# Mutating a nanobody against the quinol monooxygenase YgiN

The target is the quinol monooxygenase YgiN from *Pseudoduganella*.

Target sequence: MIAISARITLAPEFTAAFGQAAAAIIAPTREESGCNYYVFGRDIEDANVILISEEWASEEALLDHLKSAHITDFLKKTQAMKMLGLEVKKYRVSSVGGMDS

Starting nanobody, numbered sequentially like the target: QVQLQESGGGLVAAGGSLRLSCAASGNIERILAFGWYRQAPGKERELVASIYLPVYTIYADSVKGRFTISRDNAKNTVYLAMASLKPEDTAVYYCAALAMSTDSFTMDDEDSYDYWGQGTQVTVSS

Predicted starting complex, target first:
């Protein structure tokens, strides 16, 4: 099982348009086989920072996602948007449970 | 494994242009990002430009507006178009690649990159 934590810093003029493009990929992504969790959020301390939280059943599920038609379309729509930074962490996860686990 | 081979370096007068190429081979389907780094004599290696998911680009401040990174997926080749070259651009230029198997990365962090080319010399005469 793979967890993804991503932090994208955008030039201020692009944050709204990026969010609109990102909204279009949420439902198709959640319908993918092997997508367990997929959320975009905004950093409450910096409106130009987008936080992404994802969980995938395997690396192959994540690879299939990155090749999908909806991700390809998203990249096309956002390619002109200036990105100031990108940090991604991938976690190999043995188990997921509640706080009482 | 991924192998990277740079080409296109050479001697050019100040104000001139060059285009560097980086041919990638091997298991390139797992590559998330490519970067161009440079190292001048006696200096640390520094980011010049990087491209993530073949569309998202980051540039060092010193090259913004003069250099352009691009990727040709059909040729598995990454380019660095360099214009308005200055003597301070003189360095060995390295192509680097970041793979999906990397546990964490930052696009401008040299330590995030798994694969490196051998480098190509760019010399800008005054």

Every structure and binding effect described here is predicted by computation, not measured.

## M100F and T106V

In the binder's CDR3, Met100 rests against target Leu62 and Leu63 and makes a backbone hydrogen bond to Lys90, while Thr106 lies against target Glu87. Together, the mutations are predicted to improve binding, and this variant becomes the parent, the design on which the next mutations are made.

Phe100 keeps the old contacts and adds target Glu59 and Leu66; Val106 stays against Glu87. The broad ring probably covers this leucine-rich helical surface more fully, although CDR2 contacts also shift and neither mutation can be credited alone.

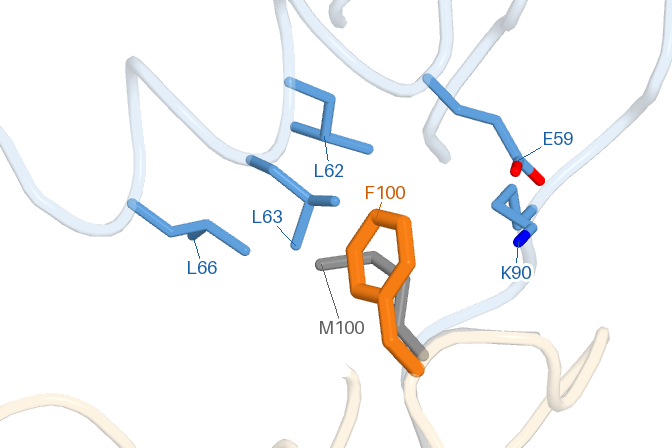
M100F beside target Glu59, Leu62, Leu63, Leu66 and Lys90, with the old side chain gray, the new one orange and target residues blue. These views use one predicted model apiece and draw its polar contacts as dashes; a bond that most other predictions lack is treated as absent in the text.

## F100Y and S104V

Binder Phe100 sits on the three target leucines, and Ser104 lies against target Lys89. Predicted binding is greatly impaired, so the parent stays.

No reliable complex emerges. A hydroxyl may be unwelcome among the leucines, or a branched valine may distort CDR3.

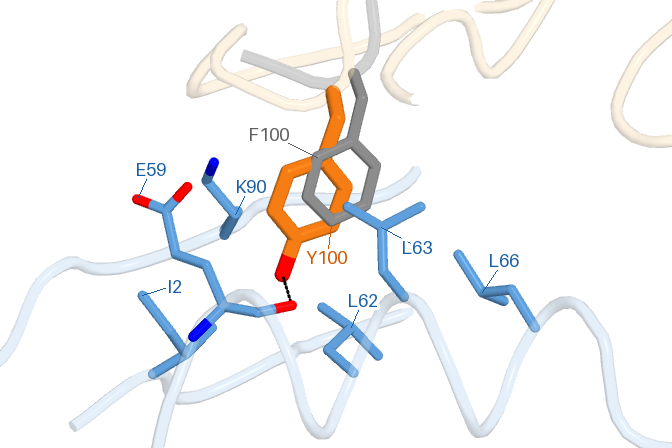
F100Y with target Ile2, Glu59, Leu62, Leu63, Leu66 and Lys90.

## F105Y

Phe105 in CDR3 touches target Leu86 and Val88 and pairs its backbone with that of Val88. Adding a hydroxyl is predicted to improve binding, and the variant is the new parent.

Tyr105 keeps both interactions with Val88 but leaves Leu86, which binder Tyr52 now reaches. Binder Leu53 and Val55 move against target Leu75, while Pro54 and Ser104 lose contacts. The hydroxyl has no evident partner, so the benefit may be indirect.

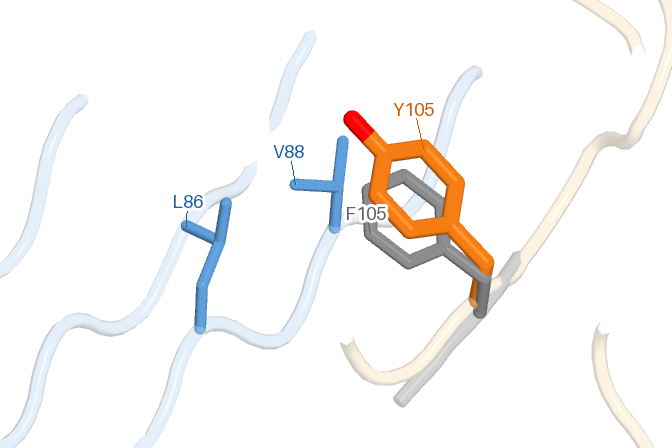
F105Y with target Leu86 and Val88.

## F100L

Binder Phe100 spans target Glu59, Leu62, Leu63 and Leu66. Leucine here is predicted to impair binding and is not kept.

Leu100 retains Leu62, Leu63 and the backbone bond to Lys90, but misses Glu59 and Leu66, as methionine did. Being hydrophobic seems insufficient without the ring's reach.

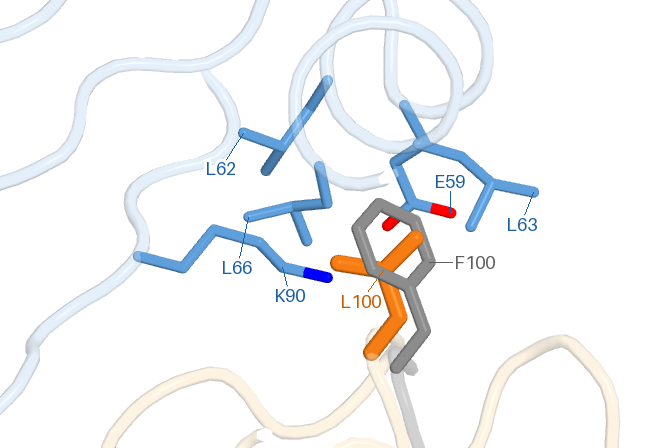
F100L with target Glu59, Leu62, Leu63, Leu66 and Lys90.

## Y56G

Tyr56 in CDR2 lies across target Leu75, Gln79 and Met83. Removing its side chain impairs predicted binding, and tyrosine stays.

Gly56 only grazes the target. Binder Val55 trades target Leu75 and Lys76 for Ile8 and Phe18, and Thr57 loses its backbone bond to target Gln79. The ring probably both covers nonpolar surface and holds the loop in place.

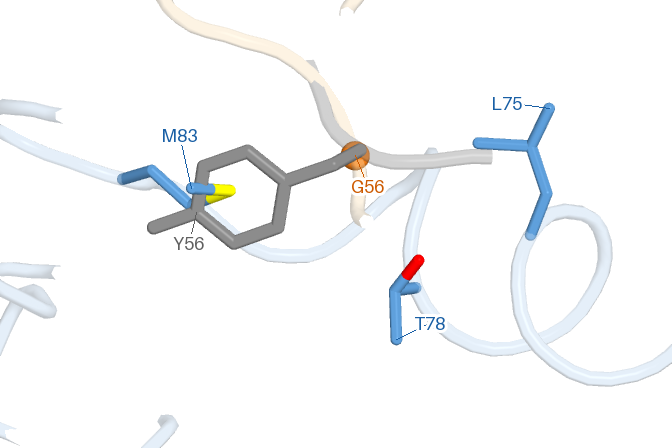
Y56G with target Leu75, Thr78 and Met83, the old binder superimposed on the new pose.

## T102S and Y105V

Binder Thr102 just brushes target Lys90, whereas Tyr105 holds target Val88 through both backbone and side chain. The pair is predicted to impair binding severely and is dropped.

Ser102 gains backbone hydrogen bonds to target Glu59 and Arg92, but Val105 loses the pairing with Val88 and keeps only faint contact. That loss is a plausible cause, though the mutations are not separated.

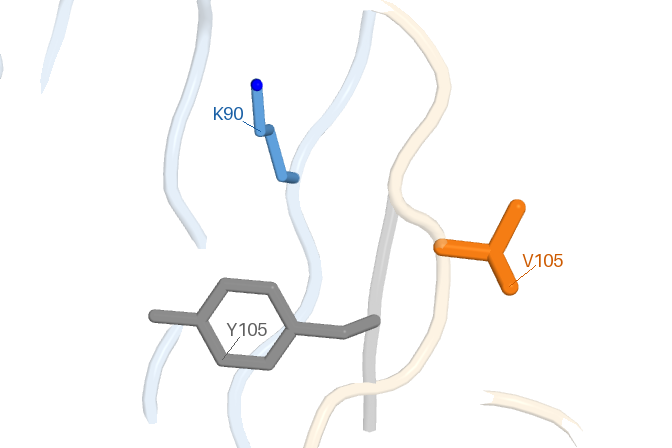
Y105V with target Lys90, the old binder superimposed on the new pose.

## S101T and S104G

Both CDR3 serines touch the target only lightly, Ser101 at Lys90 and Arg92, and Ser104 at Val88 and Lys89. The prediction is a large impairment of binding, leaving the parent unchanged.

The variant finds no dependable placement. Such light contacts hardly explain this; added branching or flexibility may upset the loop's shape.

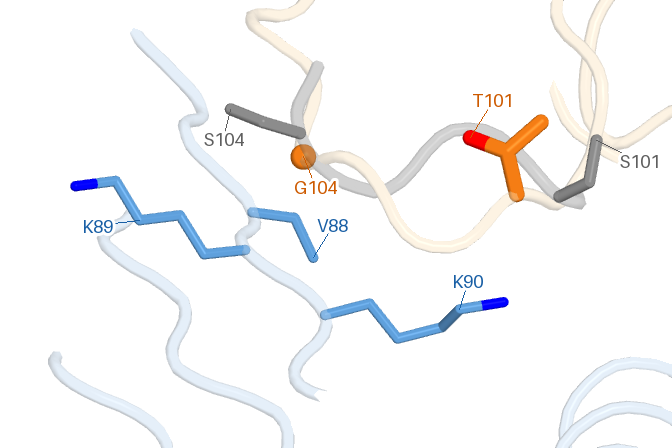
S101T and S104G with target Val88, Lys89 and Lys90.

## T57N

Thr57 in CDR2 hydrogen-bonds through its backbone to target Gln79. Asparagine is predicted to impair binding, so threonine remains.

The bond survives, and the contacts offer no explanation for the decline.

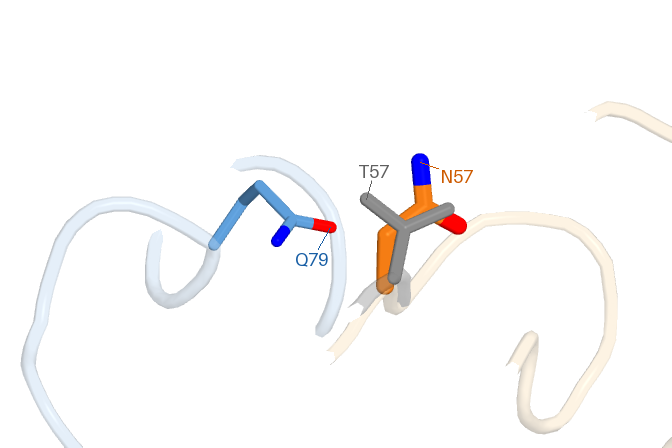
T57N with target Gln79.

## V55S and Y56T

Binder Val55 rests on target Leu75 and Lys76, next to Tyr56 on Leu75, Gln79 and Met83. With both replaced by small polar residues, predicted binding is impaired, and the variant is set aside.

Ser55 hydrogen-bonds to the Leu75 backbone and touches Gln79, while Thr56 keeps only Met83. The binder also loses the bond from Thr57 to Gln79 and the salt bridge from Arg30 to Glu59. The new hydrogen bond apparently cannot make up for these losses and the reduced nonpolar cover.

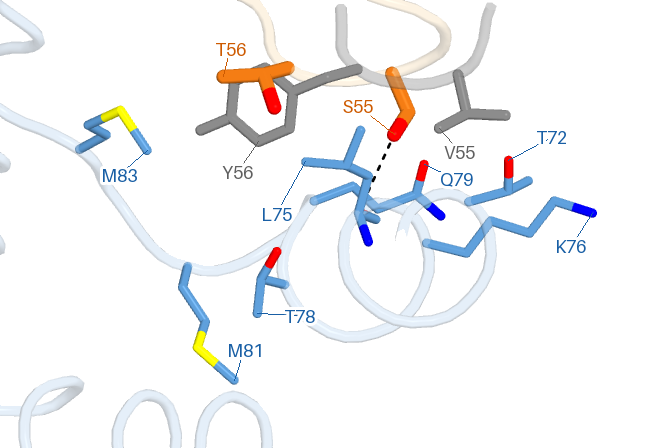
V55S and Y56T with target residues including Leu75, Lys76, Gln79 and Met83.

## F100D and S104T

Binder Phe100 covers the leucine patch, and Ser104 skims target Val88 and Lys89. These mutations are predicted to impair binding greatly, and neither is retained.

No trustworthy pose results. Aspartate would put a negative charge among leucines and near target Glu59, which is probably costly. However, every variant that changes Ser104 has fared similarly, so that position may contribute.

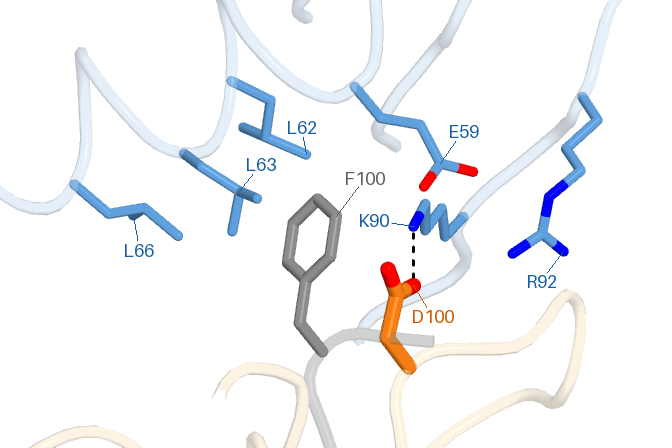
F100D with target Glu59, Leu62, Leu63, Leu66, Lys90 and Arg92.

## E29Y

Glu29 in CDR1 forms a salt bridge with target Lys67 in the starting design, but only just reaches it in the parent. Tyrosine brings a large predicted impairment of binding and is discarded.

The model cannot place this variant with confidence. Charge attraction or CDR1 shape may matter, but so faint a contact does not account for the size of the effect.

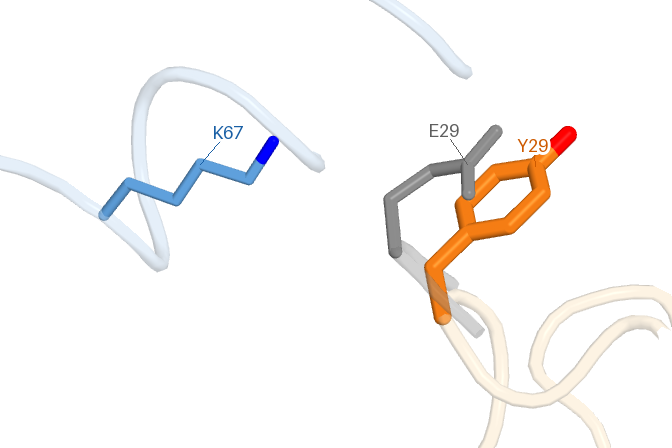
E29Y with target Lys67.

## S101G

Binder Ser101 makes glancing contact with target Lys90 and Arg92. Glycine is predicted to impair binding sharply, so the parent stands.

Again there is no reliable complex, this time from a single CDR3 mutation. Serine may support the backbone shape that positions neighboring Phe100.

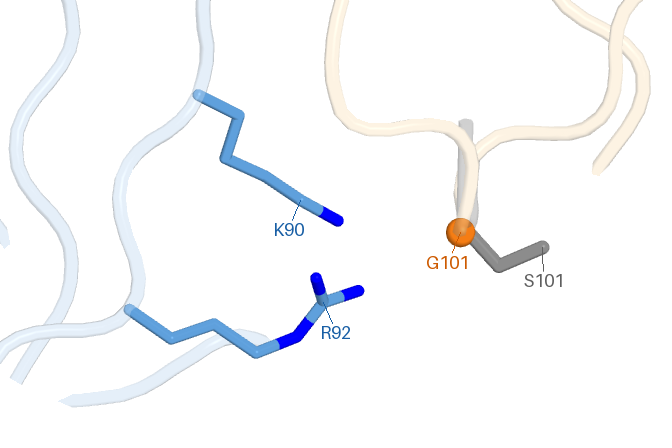
S101G with target Lys90 and Arg92.

## V106I

Binder Val106 lies against target Glu87. One extra carbon is predicted to impair binding, and valine is kept.

Ile106 still touches Glu87. Binder Ser101 gains a backbone bond to target Arg92, while Tyr52 loses target Leu86. The added bulk may nudge the loops out of their preferred fit.

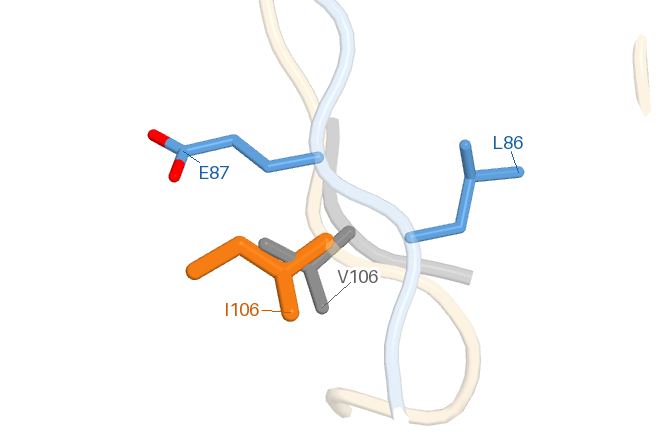
V106I with target Leu86 and Glu87.

## M107L and D114G

In CDR3, Met107 touches target Leu86 and pairs with its backbone, while Asp114 has no lasting target contact. Predicted binding improves, making this variant the parent.

Leu107 keeps the same interactions, and Gly114 likewise stays off the target. Leucine may fit more snugly, or glycine may ease the loop's conformation; the contacts cannot decide.

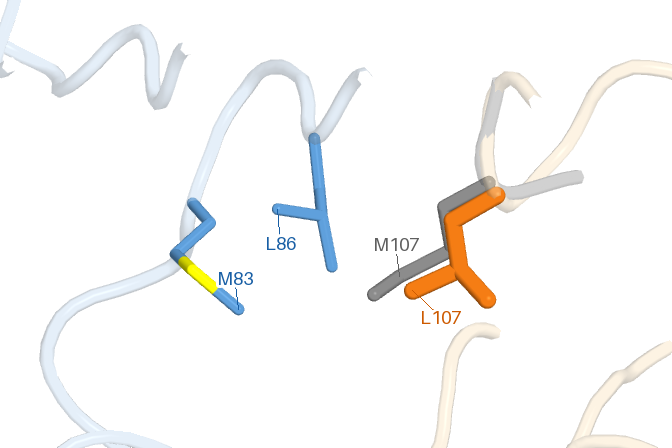
M107L with target Met83 and Leu86.

## Y105F

Binder Tyr105 touches target Val88 and pairs with its backbone. Returning to phenylalanine is predicted to impair binding, so tyrosine stays.

Phe105 keeps those interactions and regains target Leu86, showing that an extra contact need not help. Tyrosine is now favored in two backgrounds, perhaps because its polar tip suits a partly exposed position.

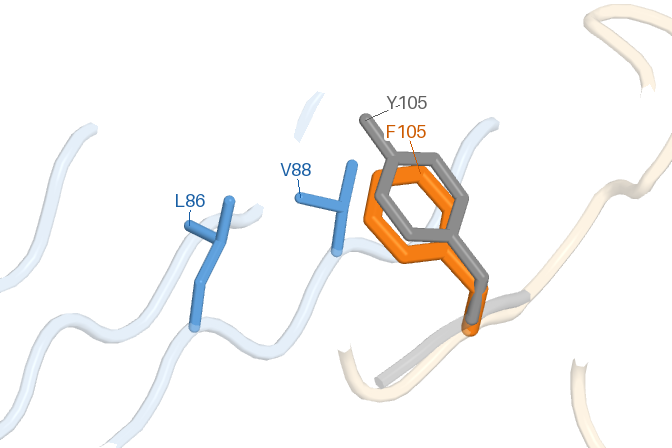
Y105F with target Leu86 and Val88.

## T57A and V106M

Binder Thr57 bonds through its backbone to target Gln79, and Val106 sits against target Glu87. A severe predicted impairment of binding follows, and the parent is unchanged.

The complex has no well-defined pose. Both mutations remove beta-branched residues, which favor extended backbones, so either might loosen its loop.

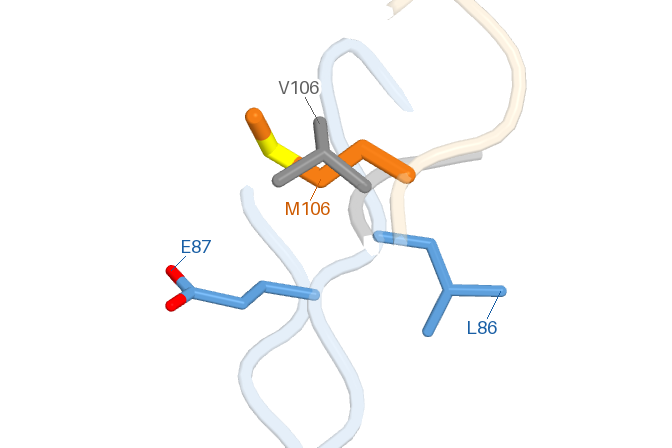
V106M with target Leu86 and Glu87, the variant superimposed on the earlier design's pose.

## Y56R and V106R

Binder Tyr56 touches target Leu75, Gln79 and Met83 and now also hydrogen-bonds to the Met83 backbone. Val106 contacts target Glu87. The two arginines are predicted to impair binding and are not adopted.

Arg56 keeps Leu75 and Met83, loses Gln79, and bonds instead to the backbones of Thr78 and Met81. Arg106 forms a salt bridge with Glu87. These polar gains may not repay the cost of desolvating and ordering two long, charged side chains.

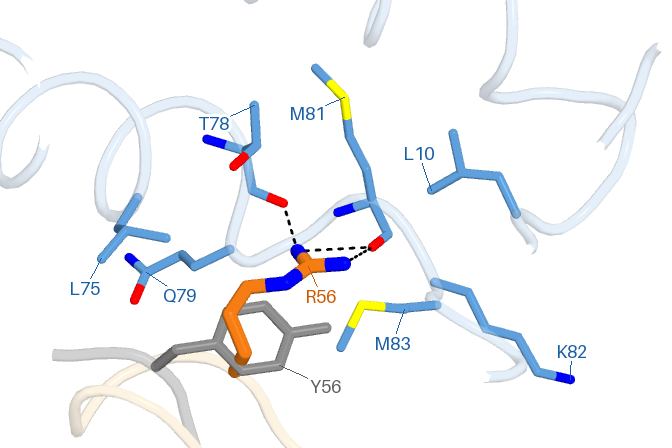
Y56R with target residues including Leu75, Thr78, Gln79, Met81 and Met83.

## The resulting design

The best design carries M100F, F105Y, T106V, M107L and D114G. It is predicted to bind far better than the starting nanobody, with moderate confidence in the modelled interface.

Final sequence: QVQLQESGGGLVAAGGSLRLSCAASGNIERILAFGWYRQAPGKERELVASIYLPVYTIYADSVKGRFTISRDNAKNTVYLAMASLKPEDTAVYYCAALAFSTDSYVLDDEDSYGYWGQGTQVTVSS

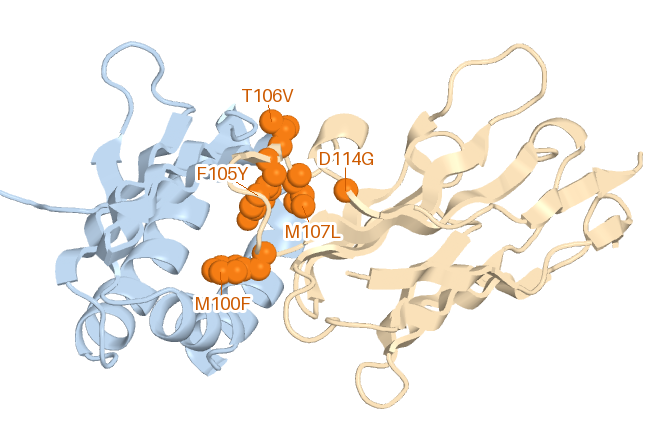
The whole final complex, with the target pale blue, the binder pale orange and side chains that differ from the start as orange spheres.

## What this target wants from a binder

The predictions favor a CDR3 that pairs with the target's strand, joining the backbones of binder Asp103, Tyr105 and Leu107 to target Lys90, Val88 and Leu86. Asp103 also forms salt bridges with Lys90 and Arg92. Along this stretch, tyrosine is preferred at 105 and compact valine at 106, while leucine at 107 is supported only together with Gly114.

On the target's helices, the predictions favor nonpolar cover: binder Phe100 over Leu62, Leu63 and Leu66, and binder Val55 and Tyr56 around Leu75, with the tyrosine reaching Met83. Binder Thr57 bonds to target Gln79, and Arg30, never varied, pairs with target Glu59 and Glu60.

The predictions argue against shrinking binder residues 56 or 100, enlarging 106, or trading nonpolar cover for polar bonds. They also favor keeping Glu29, Ser101 and, less certainly, Ser104, even though these binder residues make little contact with the target.